# Substitutions in a nanobody against Replication factor A protein 3

Target, Replication factor A protein 3 from Scheffersomyces (possibly one domain of it): MNAMSIRVDATRLQQFQGKVVRVMGRCELFNTNDMRGKLESNGPIPIKSPSQILEAGKNYEIIGRIGSGDDLTVQVYTMTELSDDFNLEVAKKLVDFVHKVPELFYTT

Starting nanobody: DVQLQASGGGSVQAGGSLRLSCVASQNVADFAGEGWYRQVPGSQRERVALITAGRIIYAGSVEGRFTISRDNAKNSIYLQMNNLKPEDSAVYYCRAMHLYSYWGQGTQVTVSS

Backbone model:
């Protein structure tokens, strides 16, 4: 297992289906009845978080697995709350950058 | 809690065109993905076209002939099907990916040679 999970946003969910990924985004909604929600990360990302509640309006970095079989839902494994001042545009640019030079970030 | 209504199916001769429509009960801009799938009796439902935030994907058998699109103002997803072939005959289902995947009830497309 690599020490670093691949950083993605909504535009890369399908490309990395089935993989464990790292996402930074803003929680737009979270339903505590079924532990499902939606992050905004350069587009909408559906999430399920069986053991951890996210709060709408808060920023998070999550590690999770993208579903398979055209299921784009990310199952959250871990999460860290980010500052309310965290700049999601910087997060978008980081994702774009690491995928232009993947050998620098994801080669072991 | 998302309802999808598919329409626009029918019978057409090979080489013809049809446009399928799918109206959603919610704003389609909120969906992580939207797509069209098709199924013949006895087979698995197969993906025909899918829109995600970063990509549009077509099944190889329809690429160049089918075009998926959406109209956020009308909460609608479309499939324009040109140069139809008999093997395109199936029930077509629209799909929206929100908190869950939601499916329309399907619309029949029949292409005669």
């Amino acid at each position: 297992m690599n020490a670093m999970s691949i950083r993605v946003d909504a535009t890369r969910l399908q490309q990395f289906q089935g993989k464990v990924v790292r996402v930074m985004g803003r929680c737009e909604l979270f339903n505590t009845n079924d532990m499902r929600g939606k992050l905004e990360s350069n587009g909408p990302i559906p999430i399920k978080s069986p053991s951890q509640i996210l709060e709408a309006g808060k920023n998070y970095e999550i590690i999770g697995r993208i579903g398979s079989g055209d299921d784009l839902t990310v199952q959250v494994y871990t999460m860290t709350e980010l500052s309310d001042d965290f700049n999601l545009e910087v997060a978008k640019k980081l994702v774009d950058f690491v995928h232009k030079v993947p050998e620098l970030f994801y080669t072991t | 809690d998302v309802q999808l209504q598919a329409s626009g199916g029918g019978s057409v001769q090979a080489g013809g065109s049809l446009r399928l429509s799918c109206v959603a009960s919610q704003n389609v801009a909120d969906f992580a993905g939207e797509g069209w799938y098709r199924q013949v009796p006895g087979s698995q439902r197969e993906r025909v076209a899918l829109i995600t935030a970063g990509r549009i994907i077509y099944a190889g058998s329809v690429e160049g002939r089918f075009t998926i699109s959406r109209d956020n103002a009308k909460n609608s997803i479309y499939l324009q099907m040109n140069n139809l072939k008999p093997e395109d005959s199936a029930v077509y289902y629209c799909r929206a990916m929100h908190l869950y995947s939601y499916w329309g009830q399907g619309t029949q497309v029949t292409v005669s040679s």

The site spans the target's helical L13–Q15, strand residues L29, N31, R36–K38, P44 and P46, and loop residues A10–R12, D34 and D70–L72. Numbering is sequential along each chain, without an antibody scheme, and residues are the nanobody's unless marked as the target's.

All structures and effects on binding here come from computation, not experiment. The starting nanobody is the first lead.

## G54→A / Y100→I

Q: What follows from G54→A in CDR2 with Y100→I in CDR3?

A: The design ranks far lower and is dropped. G54 only grazed target T11, while Y100 hydrogen-bonded to target D34 and lay against target D34 and R36. Isoleucine cannot make that bond, but the variant has no reliable pose, and either substitution could be responsible.

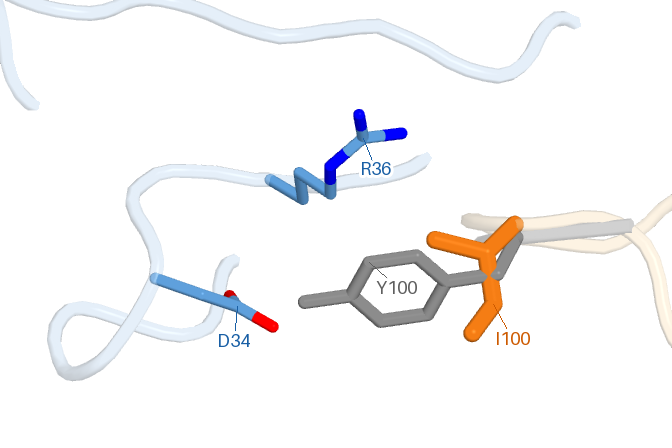
Y100→I overlaid on the earlier pose near target D34 and R36, with the old side chain gray, the new one orange and target residues blue. Dashes in these pictures mark polar contacts in a single prediction; a bond that most other predictions lack is treated as absent in the text.

## A53→L / G54→H

Q: How does CDR2 take A53→L / G54→H?

A: Binding is predicted to weaken greatly, so the lead stays. A53 rested against target A10 and T11, with G54 beside it. Two much larger side chains may crowd this spot, though no trustworthy pose emerges to show it.

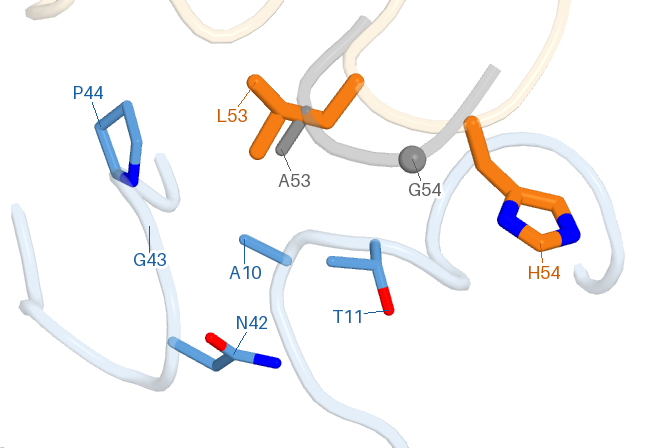
A53→L / G54→H near target A10, T11 and P44.

## G54→D / L99→I

Q: What about G54→D in CDR2 with L99→I in CDR3?

A: This design ranks higher and becomes the current lead. Where glycine hardly reached the target, D54 hydrogen-bonds to the backbone of target R12 through Q15 and touches target R12 and Q14. A carboxylate suits the exposed backbone NH groups at the start of a helix, a plausible source of the gain, though the substitutions are not separated.

I99 keeps leucine's contacts with target L29 and G37 and its backbone hydrogen bond to target R36, and adds target K38. T52 and H98 gain hydrogen bonds to target Q14 and K38, respectively. D30 loses its salt bridge to target K38, and A53 its contact with target A10.

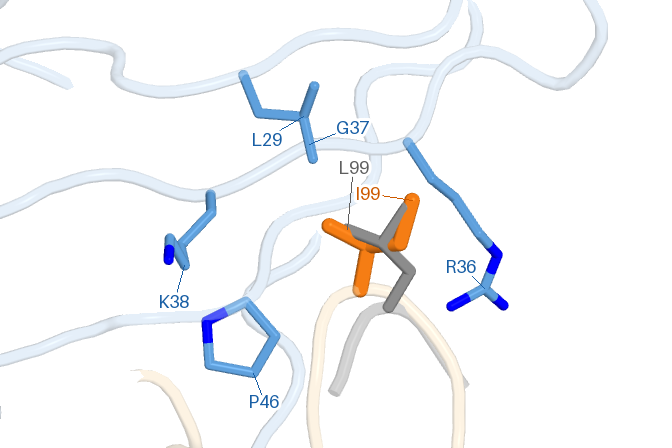
L99→I among target L29, R36, G37 and K38.

## A29→V / Y100→F

Q: How does A29→V in CDR1 fare with Y100→F in CDR3?

A: It is predicted to bind far more weakly and is set aside. A29 only brushed target P44. Phenylalanine lacks the hydroxyl with which Y100 can bond to target N31 and D34, but without a dependable pose that explanation is tentative.

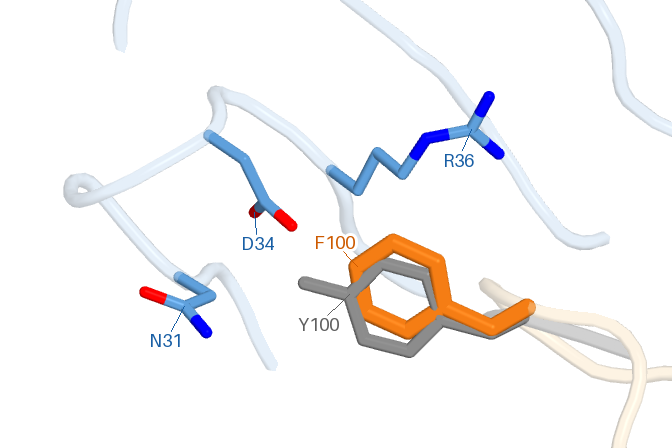
Y100→F overlaid on the lead's pose near target N31, D34 and R36.

## D30→Y / I99→D

Q: What happens with D30→Y in CDR1 and I99→D in CDR3?

A: The pair ranks far below the current lead, and the model cannot place it reliably. D30 sat at the fringe of target K38 and P44. I99 lay against target L29, G37 and K38, a partly nonpolar surface where burying a charge could be costly.

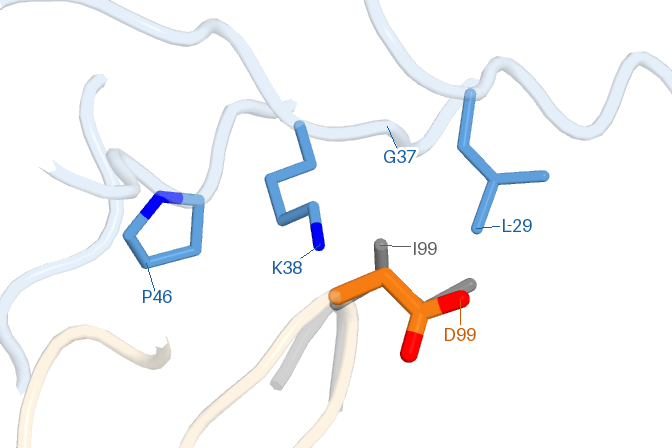
I99→D overlaid on the lead's pose near target L29, G37 and K38.

## A53→P / Y100→F

Q: What if A53→P in CDR2 accompanies Y100→F in CDR3?

A: Predicted binding is badly impaired, and neither is kept. A53 touched target T11, and proline may distort its loop. Y100's hydroxyl is missing again, but the pose is uncertain and the causes cannot be separated.

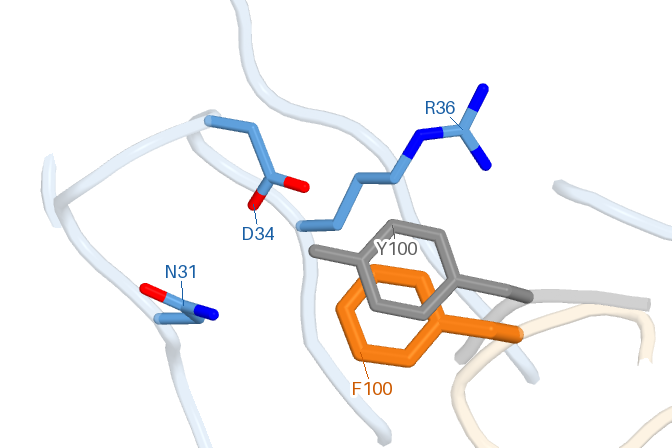
Y100→F overlaid on the lead's pose beside target N31, D34 and R36.

## D30→E / Y100→N

Q: What does D30→E in CDR1 do alongside Y100→N in CDR3?

A: The design ranks much lower, leaving the lead unchanged. Glutamate keeps D30's charge near target K38 but is longer. Asparagine is polar but lacks tyrosine's reach toward target N31 and D34. No credible pose shows which matters.

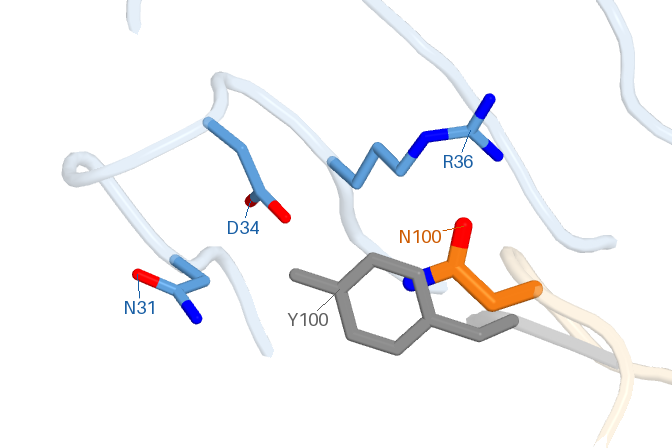
Y100→N overlaid on the lead's pose near target N31, D34 and R36.

## D30→Y / F31→Y

Q: How does CDR1 respond to D30→Y / F31→Y?

A: Much weaker binding is predicted, with no settled pose, and both are discarded. D30 only skimmed target K38 and P44, and F31 target P44, so the contacts explain little. Losing a negative charge near the lysine may contribute.

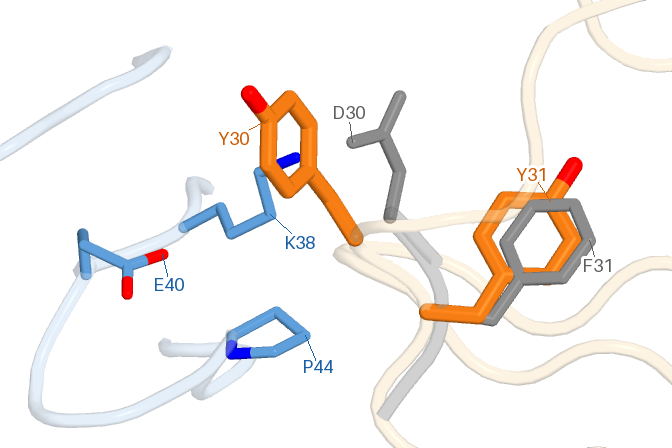
D30→Y / F31→Y overlaid on the lead's pose near target K38, E40 and P44.

## A53→V / S101→I

Q: What comes of A53→V in CDR2 with S101→I in CDR3?

A: The pair is predicted to strengthen binding and gives the new lead. V53 touches target A10 as well as T11, suggesting that a compact branched side chain fills this space better than alanine. I101 just reaches target D71, where serine had no steady contact. Neither is tested alone.

D54, R55 and M97 gain contacts with target T11, Q15 and D71, respectively. T52's hydrogen bond to target Q14 disappears, as does D54's to the target L13 backbone.

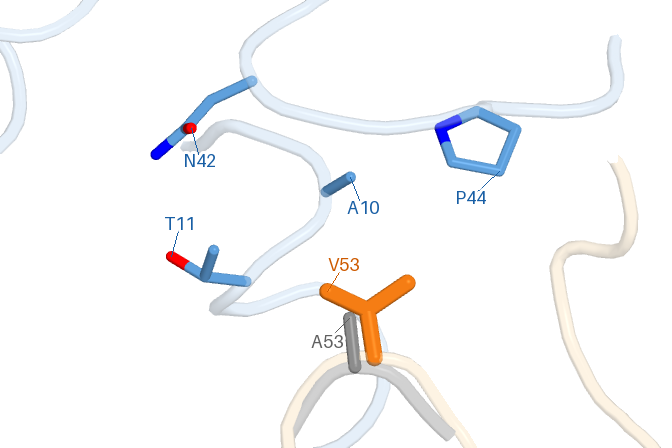
A53→V near target A10, T11 and P44.

## A29→S / G33→S

Q: What is the effect of A29→S / G33→S in CDR1?

A: The design ranks far lower and is not kept. Position 29 still grazes target P44, and position 33 still makes no steady contact. M97 gains target T73 and I99 target R36, but D54 loses its contacts with target R12 and Q14, including the backbone bond to the latter. The effect may be indirect, through loop shape.

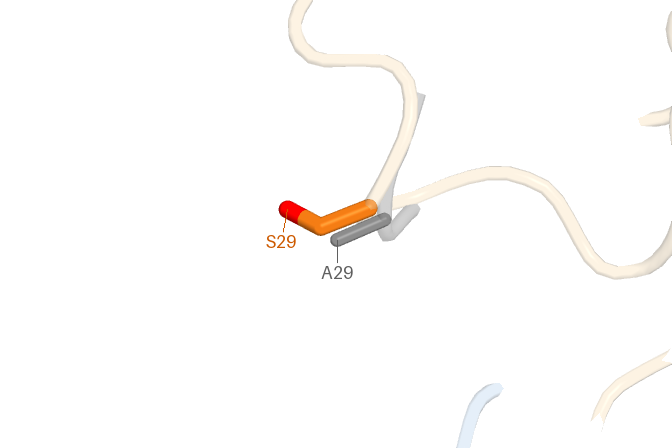
A29→S, with no target residue close enough to be drawn.

## A29→S / T52→V

Q: And A29→S in CDR1 with T52→V in CDR2?

A: Binding is predicted to weaken, so the lead stands. S29 remains marginal at target P44, and valine, shaped like threonine, still meets target L72. A32 gains target P44 and I99 target R36, while D54 loses the same contacts as in the previous design. A29→S is common to both, but is not isolated.

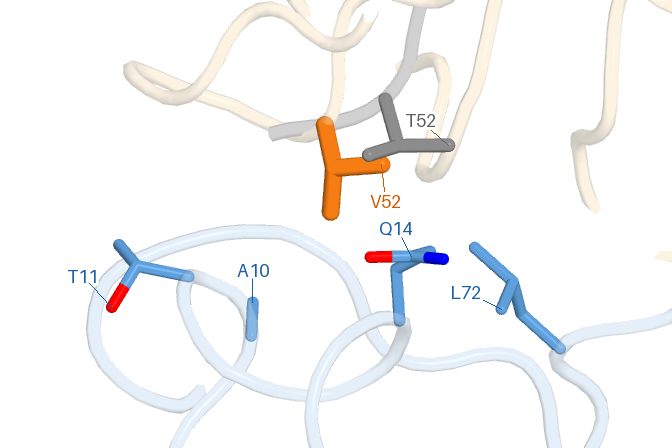
T52→V near target A10, T11, Q14 and L72.

## R55→K / M97→E

Q: How do R55→K in CDR2 and M97→E in CDR3 fare?

A: They rank far lower, yield no reliable pose and are dropped. R55 lay along target Q14 and Q15, and lysine keeps its charge. M97 rested on target D71 and L72, where glutamate would bring a negative charge to an already acidic loop.

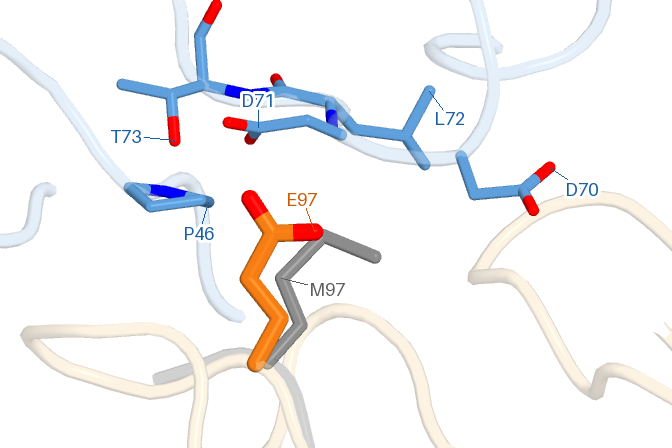
M97→E overlaid on the lead's pose near target D70, D71 and L72.

## E34→M / H98→Y

Q: What results from E34→M in CDR1 with H98→Y in CDR3?

A: The design is predicted to bind more tightly and takes over as the lead. H98's hydrogen bond to target K38 gives way to packing by Y98, whose ring suits lysine's long hydrocarbon stem. Position 34 has no steady target contact before or after, so any contribution it makes is probably indirect.

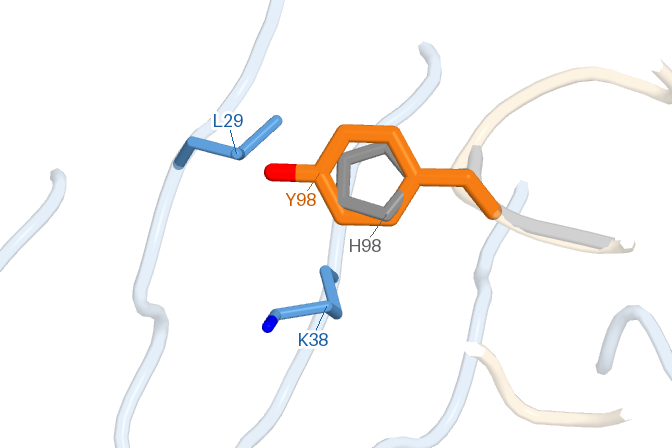
H98→Y near target L29 and K38.

## V28→I / M97→E

Q: What does V28→I in CDR1 do together with M97→E in CDR3?

A: The pair is predicted to impair binding severely and is left behind. V28 had no steady target contact. The pose is uncertain, but replacing methionine with an acid beside target D71 and L72 is again the likelier cause.

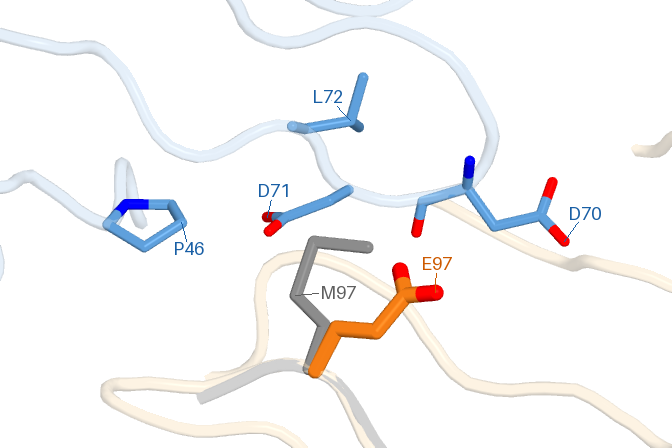
M97→E overlaid on the lead's pose beside target D70, D71 and L72.

## T52→V / M97→E

Q: What about T52→V in CDR2 with M97→E in CDR3?

A: It ranks far below the current lead, which stays. Both original residues touched target L72, and the variant cannot be placed with confidence. T52→V kept a pose earlier, whereas every M97→E design loses it, pointing toward the glutamate.

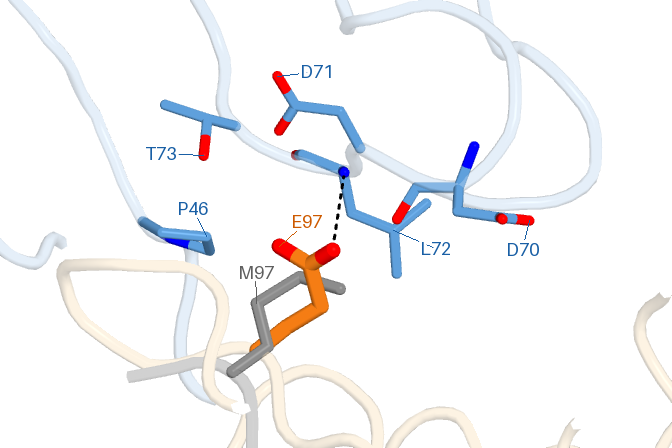
M97→E near target D70, D71 and L72.

## I99→V / Y100→G

Q: How does CDR3 take I99→V / Y100→G?

A: It ranks about level with the current lead, which is retained. V99 keeps target L29 and G37 and adds target R36. G100 gives up tyrosine's hydrogen bonds to target N31 and D34 and only brushes target R36. I101 settles against target D71, while D54 loses its contacts with target R12 and Q14.

The contacts do not explain the even result. Tyrosine is evidently dispensable here, so its lost bonds alone may not account for the earlier drops.

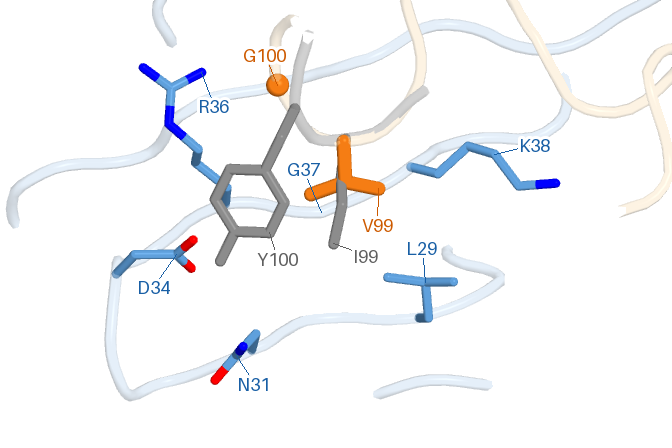
I99→V / Y100→G near target L29, N31, D34, R36, G37 and K38.

## The final design

The best design carries E34→M / A53→V / G54→D / H98→Y / L99→I / S101→I. It ranks far higher than the start and has a confidently predicted interface.

Final sequence: DVQLQASGGGSVQAGGSLRLSCVASQNVADFAGMGWYRQVPGSQRERVALITVDRIIYAGSVEGRFTISRDNAKNSIYLQMNNLKPEDSAVYYCRAMYIYIYWGQGTQVTVSS

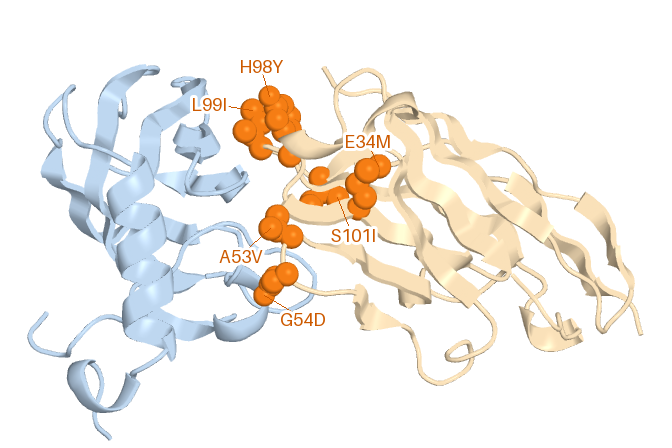
The final complex, with the target pale blue, the nanobody pale orange and side chains that differ from the start as orange spheres.

## What this target wants from a binder

In CDR2, the predictions favor aspartate at 54 against the backbone of target Q14 and Q15, flanked by compact V53 at target A10, T11 and P44. R55 and I57 cover target Q14.

At the target's acidic loop, framework Y37 and R47 and CDR3's R95, never varied, make polar bonds to target D70. Uncharged T52 and M97 cover target L72.

On the strands, the predictions favor aromatic Y98 against target K38, which also forms a salt bridge with D30 in the final model, and a branched nonpolar residue at 99 over target L29 and G37. A32 meets target P46. Y100 bonds to target N31 and D34, although glycine is tolerated alongside V99.

The predictions disfavor designs with an acid at 97 or 99, leucine or proline at 53, alanine or histidine at 54, isoleucine, phenylalanine or asparagine at 100, or substitutions at 29 or 30. All were tried in pairs, so these cautions are inferences, with glutamate at 97 the best supported.